Side-chain substitutions in a minibinder against HPr

The target was the phosphocarrier protein HPr from the Terrabacteria group.

Target sequence: MHTQKLTVVNPTGLHARPAAEFCKIAGTYQSKISLKRLGENEKEGNGKSVIAVMAMGLPKGCEIEISAEGEDEYAAVEALAELVRGGFGEI

Starting binder sequence: SNGKKKRIRIIDGEPGEEVEDMTKLLEAALPPDDEEEEVMMSLERARELARFILENIEAFKNGDFDAILQ

Here is the predicted structure of the unmutated complex.
Amino acid sequence: MHTQKLTVVNPTGLHARPAAEFCKIAGTYQSKISLKRLGENEKEGNGKSVIAVMAMGLPKGCEIEISAEGEDEYAAVEALAELVRGGFGEI
Amino acid sequence: SNGKKKRIRIIDGEPGEEVEDMTKLLEAALPPDDEEEEVMMSLERARELARFILENIEAFKNGDFDAILQ
């Protein structure tokens, strides 16, 4: 399992189009992908499910943890972290 | 549990036709082979997601999110 922590930086957060983009990329990997919102009200969900991701509530400024378990786990986490750090084209 | 897995729970929604309809819609949009526990959300969030699904219904029916990204 590979894991990376980062902060959501784009104005929209992981909602609507950014969530769809995140999940589309996540779905191209064989690894099982999990997304966790850190803090007092921790939530965790399937990183390949747009509904689960949007239901978590991941606005700008929240801290998240991306985890992947599988043969491509390192590539998966790195690609998704780059999407989040890049702000989904909104910054 | 009644032997059926609940996949969507709307926390602050009153029991009724709207909540039941949104629950069915949201459950239909979830991945079919997921072992995930219940996805919980507020009524406001559920209405947002339901609207989003309806606006992008073909993407959710086919699992093809390229249409959303356009």

All structures and binding changes described here were computed by a predictive model, not measured.

Consider first A29F/E48N/F60I, which was predicted to hurt binding relative to the starting design. Binder residues A29 in helix 1 and F60 in helix 2 had both rested against target I51, while binder E48 only grazed target H15. The variant could not be placed reliably on the target, so its contacts were unknown. Enlarging one partner of I51 while shrinking another may have spoiled the fit.

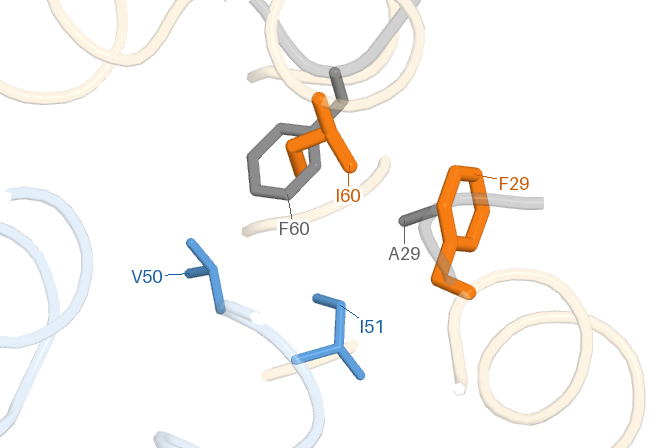
A29F and F60I are shown near target V50 and I51, with old side chains in gray, new ones in orange and target residues in blue. The close-ups each come from a single predicted structure, whose polar contacts are dashed; a bond that most other predictions lack is treated as absent in the text.

Predicted affinity for V39M/L49W/Q70W was severely compromised. Binder V39 in strand 2 had touched target A52, binder L49 in helix 2 had covered target I51, M54 and A55, and the terminal Q70 had brushed target R17. No dependable bound structure emerged. All three substitutions added bulk, so crowding was a plausible cause, though none could be blamed individually.

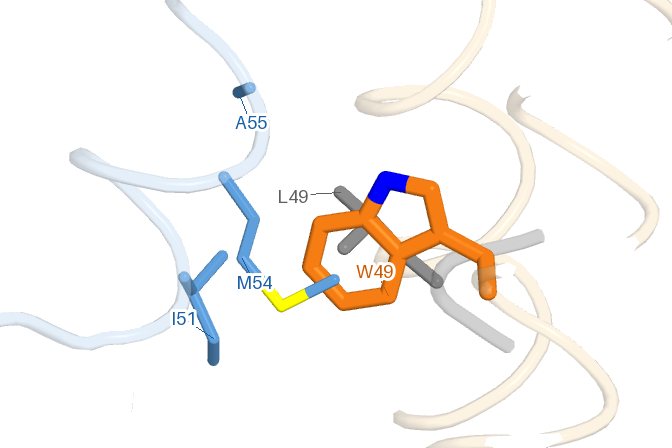
L49W is shown with target I51, M54 and A55.

Modelled binding, given D21E/L30M/A50S, stayed about level, and the starting design was retained. Binder positions 21 and 50 made no consistent target contact before or after. At loop position 30, methionine lay against target I51 as leucine had, suggesting that either hydrophobic chain could serve. Binder L49 lost its own contact with I51 at no evident net cost.

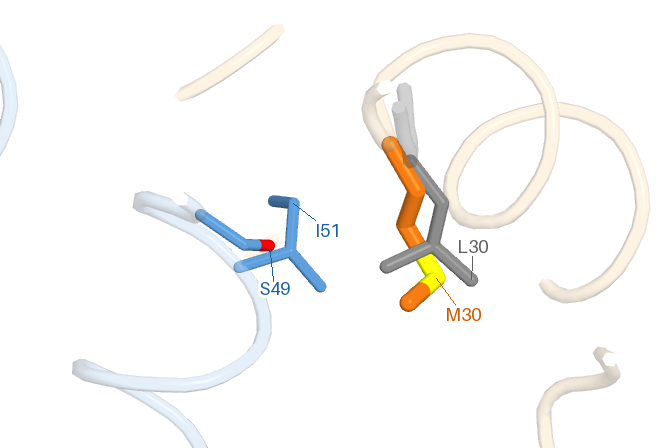
L30M is shown beside target S49 and I51.

When L69Y was applied, binding was expected to weaken. Binder L69 in helix 3 had nestled against target A20, E21 and K24 and formed a backbone hydrogen bond to target R17. With tyrosine, the binder's placement became uncertain. Glutamate and lysine have hydrocarbon stems that a leucine can lean on, and a larger, rigid ring with a polar tip probably suited this surface less well.

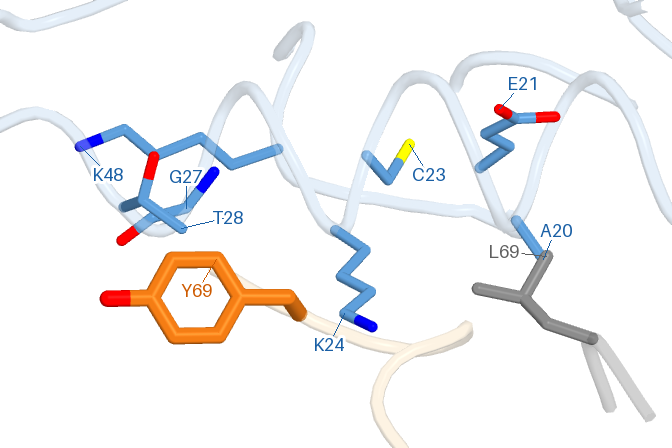
L69Y is laid onto the earlier design's pose, near target residues including A20, E21, C23 and K24.

The prediction for A29P/L49G/L69V amounted to a setback. Binder A29 and L49 had shared target I51, with L49 also reaching target M54 and A55, while binder L69 lay on the target helix bearing A20 and K24. The new contacts could not be established. Proline and glycine both tend to destabilize helices, and two leucines were shortened, so a looser fold or lost packing could have been responsible.

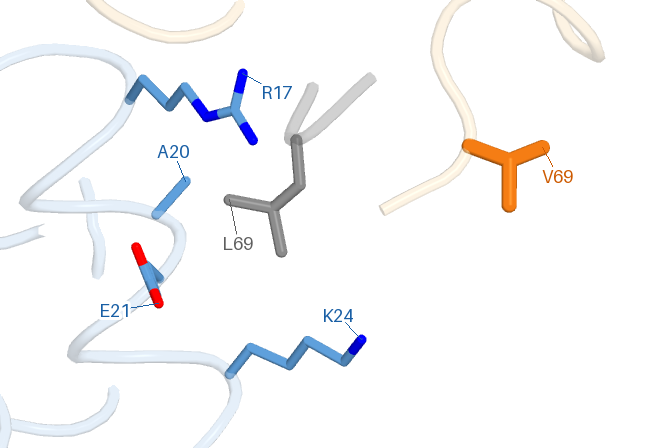
L69V is superimposed on the earlier design's pose beside target R17, A20, E21 and K24.

Next came E36D, which made essentially no difference to predicted binding and was not kept. The glutamate, in a binder loop, had reached target N46. Aspartate carried the same charge on a chain one carbon shorter and held no lasting contact, which suggested that touching N46 contributed little.

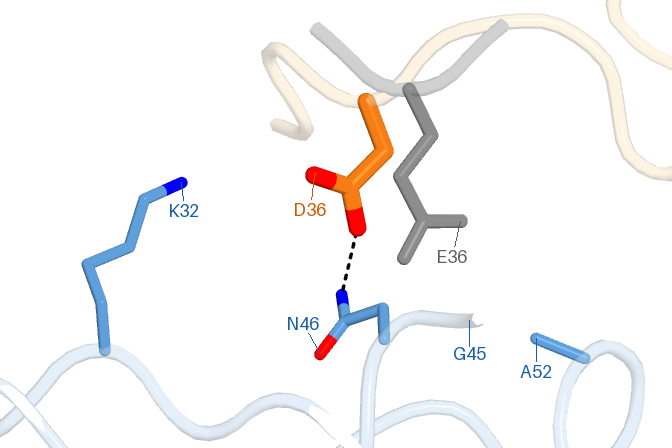
E36D is shown with target K32, G45, N46 and A52.

Computed affinity for P31D/P32G/M40E was about the same, leaving the starting design in place. Binder P31 had sat against target S49, whereas D31 only skimmed target K48. Binder position 32 stayed out of the interface, position 40 remained at the fringe of target A55, and binder F65 gained a contact with target K24. The loop apparently tolerated the loss of two rigid prolines.

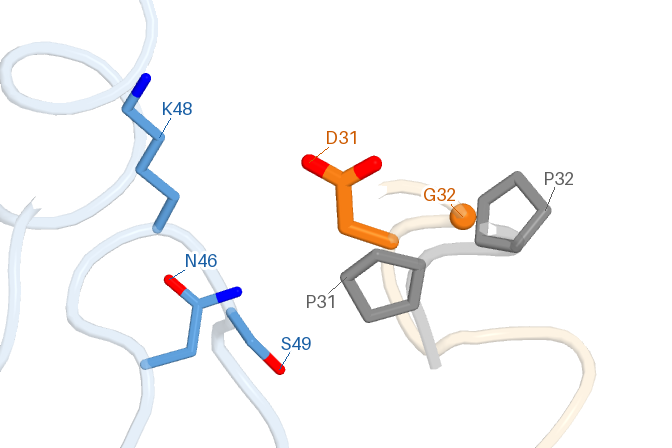
P31D and P32G are shown near target N46, K48 and S49.

With L49V, predicted binding rose, and this variant became the best design so far. In binder helix 2, valine kept leucine's contacts with target I51 and M54 but gave up target A55. Elsewhere, binder E36 gained a hydrogen bond to target N46. The contacts did not clearly explain the gain, but a shorter, still hydrophobic side chain may have let the helix settle more comfortably. Later variants carried V49.

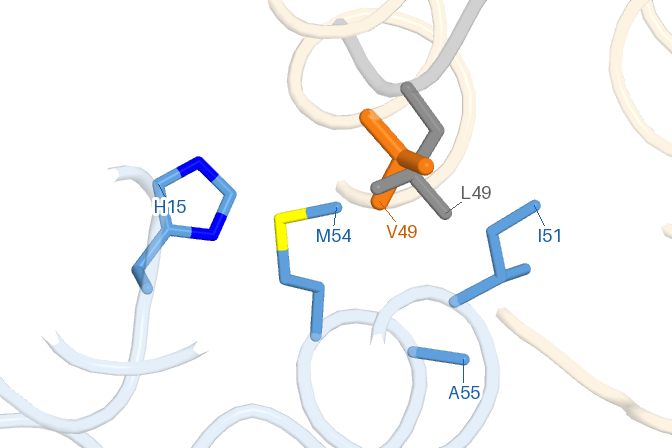
L49V is shown with target H15, I51, M54 and A55.

Once L69H was added, the hold on the target was expected to weaken. Histidine retained neither leucine's packing against target A20, E21 and K24 nor its backbone hydrogen bond to target R17. Binder F60 also parted from target I51, and binder E36 from target N46. Together with the tyrosine result, this suggested that a ring with polar atoms was a poor replacement for an aliphatic side chain here.

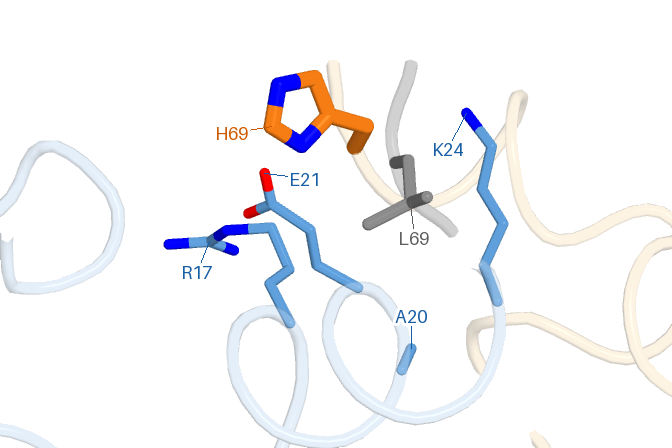
L69H is shown against target R17, A20, E21 and K24.

The computed result for R45K/F52P/F60G was a large setback. Along binder helix 2, R45 had met target A55, F52 had met target A16 and M54, and F60 had met target I51. The model found no convincing complex for the variant. Lysine conserved the charge, but replacing two aromatic rings with helix-disrupting residues probably removed hydrophobic surface and weakened the helix that presented it.

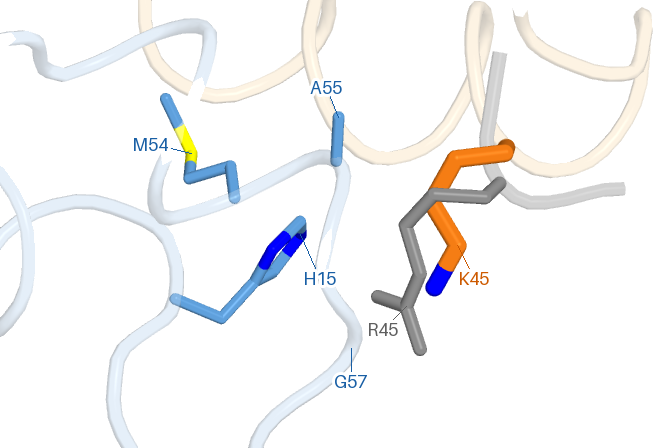
R45K is shown near target H15, M54, A55 and G57.

Now take M40E alone, which left predicted binding about where it was and was not adopted. Both methionine and glutamate made only glancing contact with target A55. Binder E36 let go of target N46, and binder L69 traded packing with target K24 for R17. Side chains alternate sides along a strand, so position 40 probably faced away from the surface used by binder V39 and M41, leaving room for a charge.

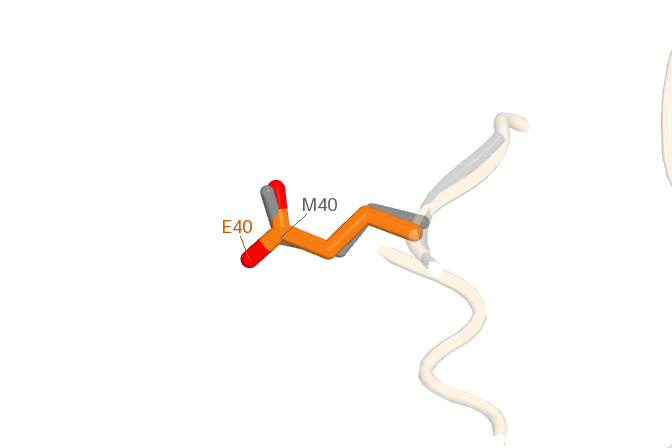
M40E is shown with no target residue close enough to be drawn.

Modelled affinity for E36S/V49K/D66Q was greatly reduced. Binder E36 had hydrogen-bonded to target N46, binder V49 had pressed against target I51 and M54, and binder D66 in helix 3 had formed a salt bridge with target K24. No trustworthy arrangement was obtained afterward. Burying lysine's charge against nonpolar residues would be costly, and neutral glutamine cannot form a salt bridge, so either or both may have contributed.

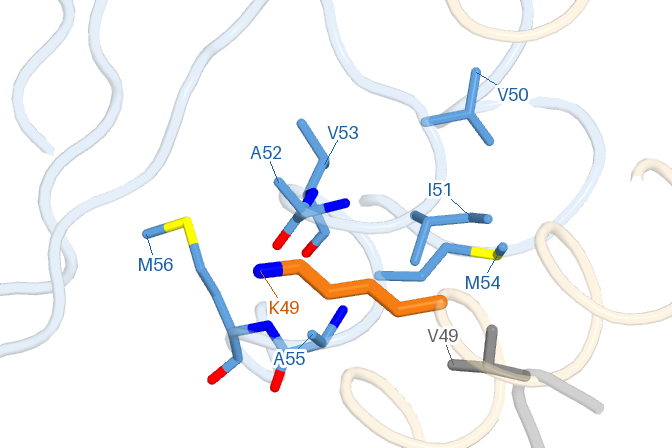
V49K is laid onto the earlier design's pose among target residues including V50, I51, M54 and A55.

Given F60L, predicted binding dropped. The phenylalanine in binder helix 2 had reached target I51, but leucine made no stable contact. Other contacts shifted: binder F52 gained target V50, binder F65 gained target A20, binder L69 exchanged packing with target K24 for R17, and binder E36 lost target N46. Being hydrophobic seemed insufficient at position 60, where the ring's reach probably mattered.

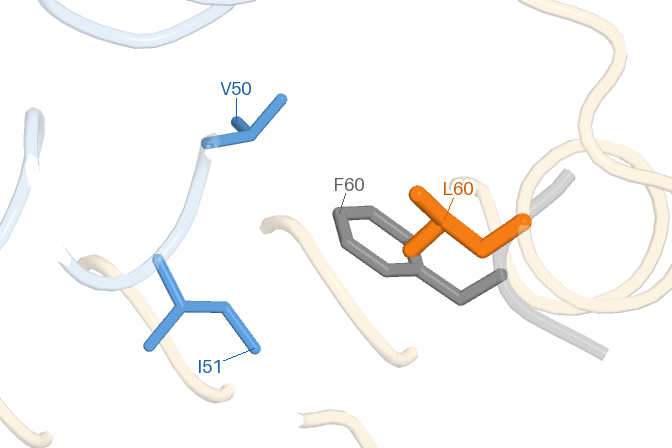
F60L is shown beside target V50 and I51.

When F65L was introduced, binding was expected to strengthen. Binder F65 in helix 3 had touched target V50 in the starting design but had no consistent partner in the L49V background. Leucine engaged target C23, K24 and V50, perhaps because its smaller, branched shape fitted where a flat ring could not. Binder L69 added packing with target R17, while binder E36 again lost target N46. The best design so far now carried L49V/F65L.

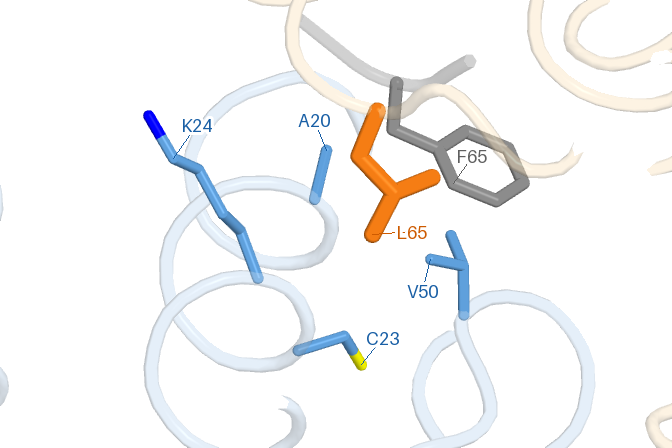
F65L is shown among target A20, C23, K24 and V50.

For M41V/F52W/F60L, the prediction was a major step backward. Binder V41 preserved methionine's contact with target A55. Binder W52 kept target A16 and M54 and added V50 and I51, and binder R45 gained a hydrogen bond to target H15. However, binder L60 again failed to hold target I51, and binder I68 lost target A20. More contacts at one position did not ensure a better design. F60L had been unfavorable alone, and the bulky tryptophan or shorter valine may have compounded the loss.

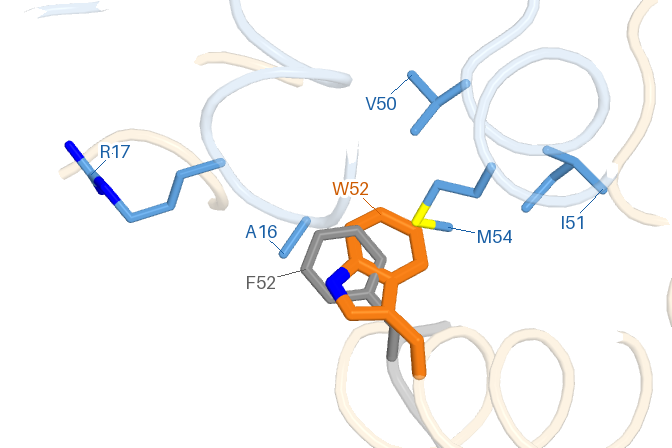
F52W is shown with target A16, R17, V50, I51 and M54.

Turning to E37M/I53V/L69I, the model predicted that it helped binding, and all three substitutions entered the best design so far. In a binder loop, M37 brushed target G45, where glutamate had made no regular contact. Binder V53 stayed against target I51, and binder I69 kept target A20, E21 and K24 while releasing R17. Small changes in hydrophobic shape may have refined the fit, but the contacts did not reveal which substitution mattered.

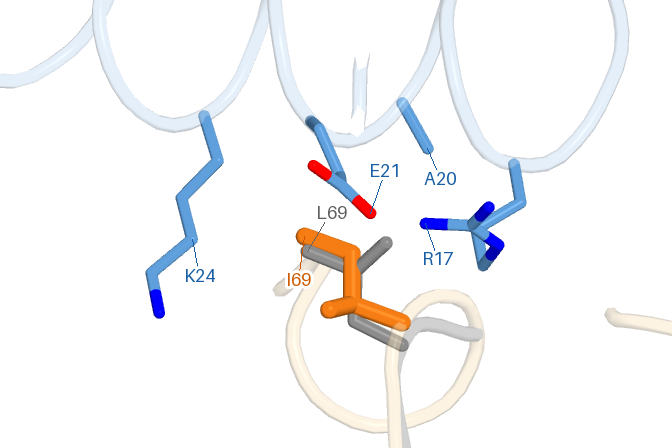
L69I is shown beside target R17, A20, E21 and K24.

Expected affinity for V53G was badly compromised. Without a side chain, this position in binder helix 2 lost target I51. Binder F60 also lost target V50 and I51, and binder L65 lost target C23. New contacts from binder R45, L65 and I68, to target M54, E21 and R17 respectively, did not compensate. Since isoleucine and valine had both been accommodated, glycine probably left a cavity or loosened the helix, and V53 was retained.

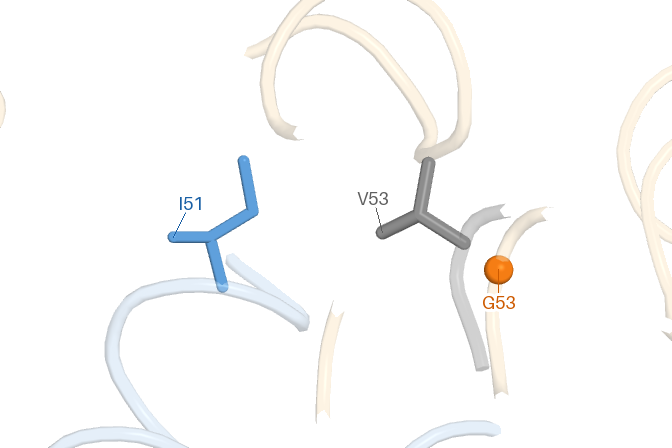
V53G is shown next to target I51.

The best design overall carried E37M/L49V/I53V/F65L/L69I. It had a confidently modelled interface and was predicted to bind far better than the starting design.

Final binder sequence: SNGKKKRIRIIDGEPGEEVEDMTKLLEAALPPDDEEMEVMMSLERAREVARFVLENIEAFKNGDLDAIIQ

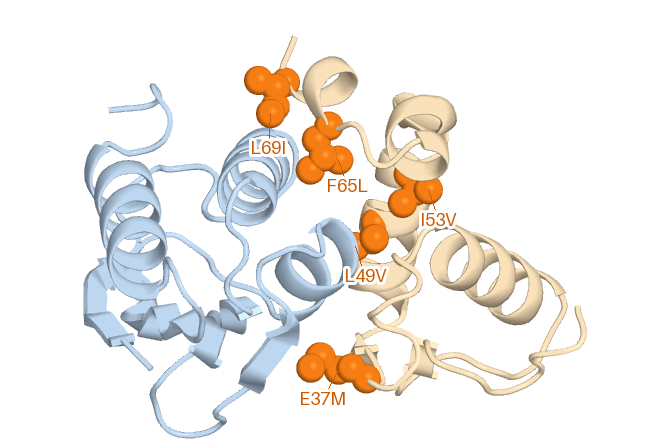
The whole final complex is shown with the target in pale blue, the binder in pale orange and the side chains that differ from the start as orange spheres.

The predictions favored a binder that covered the target's hydrophobic patch at V50, I51 and M54 with side chains of well-matched size. On binder helix 2, that meant valine at 49, a branched aliphatic residue at 53 and phenylalanine at 60, with F52 retained against target A16 and M54. Binder L30, P31, V39, M41 and R45 completed the coverage around target S49, I51, A52 and A55.

Against the target helix bearing A20, E21, C23 and K24, the predictions favored aliphatic residues on binder helix 3: leucine at 65 and isoleucine or leucine at 69. Binder I68 on target A20 and the salt bridge from binder D66 to target K24 accompanied them, although neither was tested in isolation. Binder positions 30, 31, 32, 36 and 40 appeared more forgiving.

The clearest things to avoid, according to the predictions, were glycine at binder position 53, leucine at 60, and tyrosine or histidine at 69. Variants with a bulky or charged residue at 49, or with proline or glycine in the contacting helices, also fared poorly, though most of that evidence came from combined substitutions.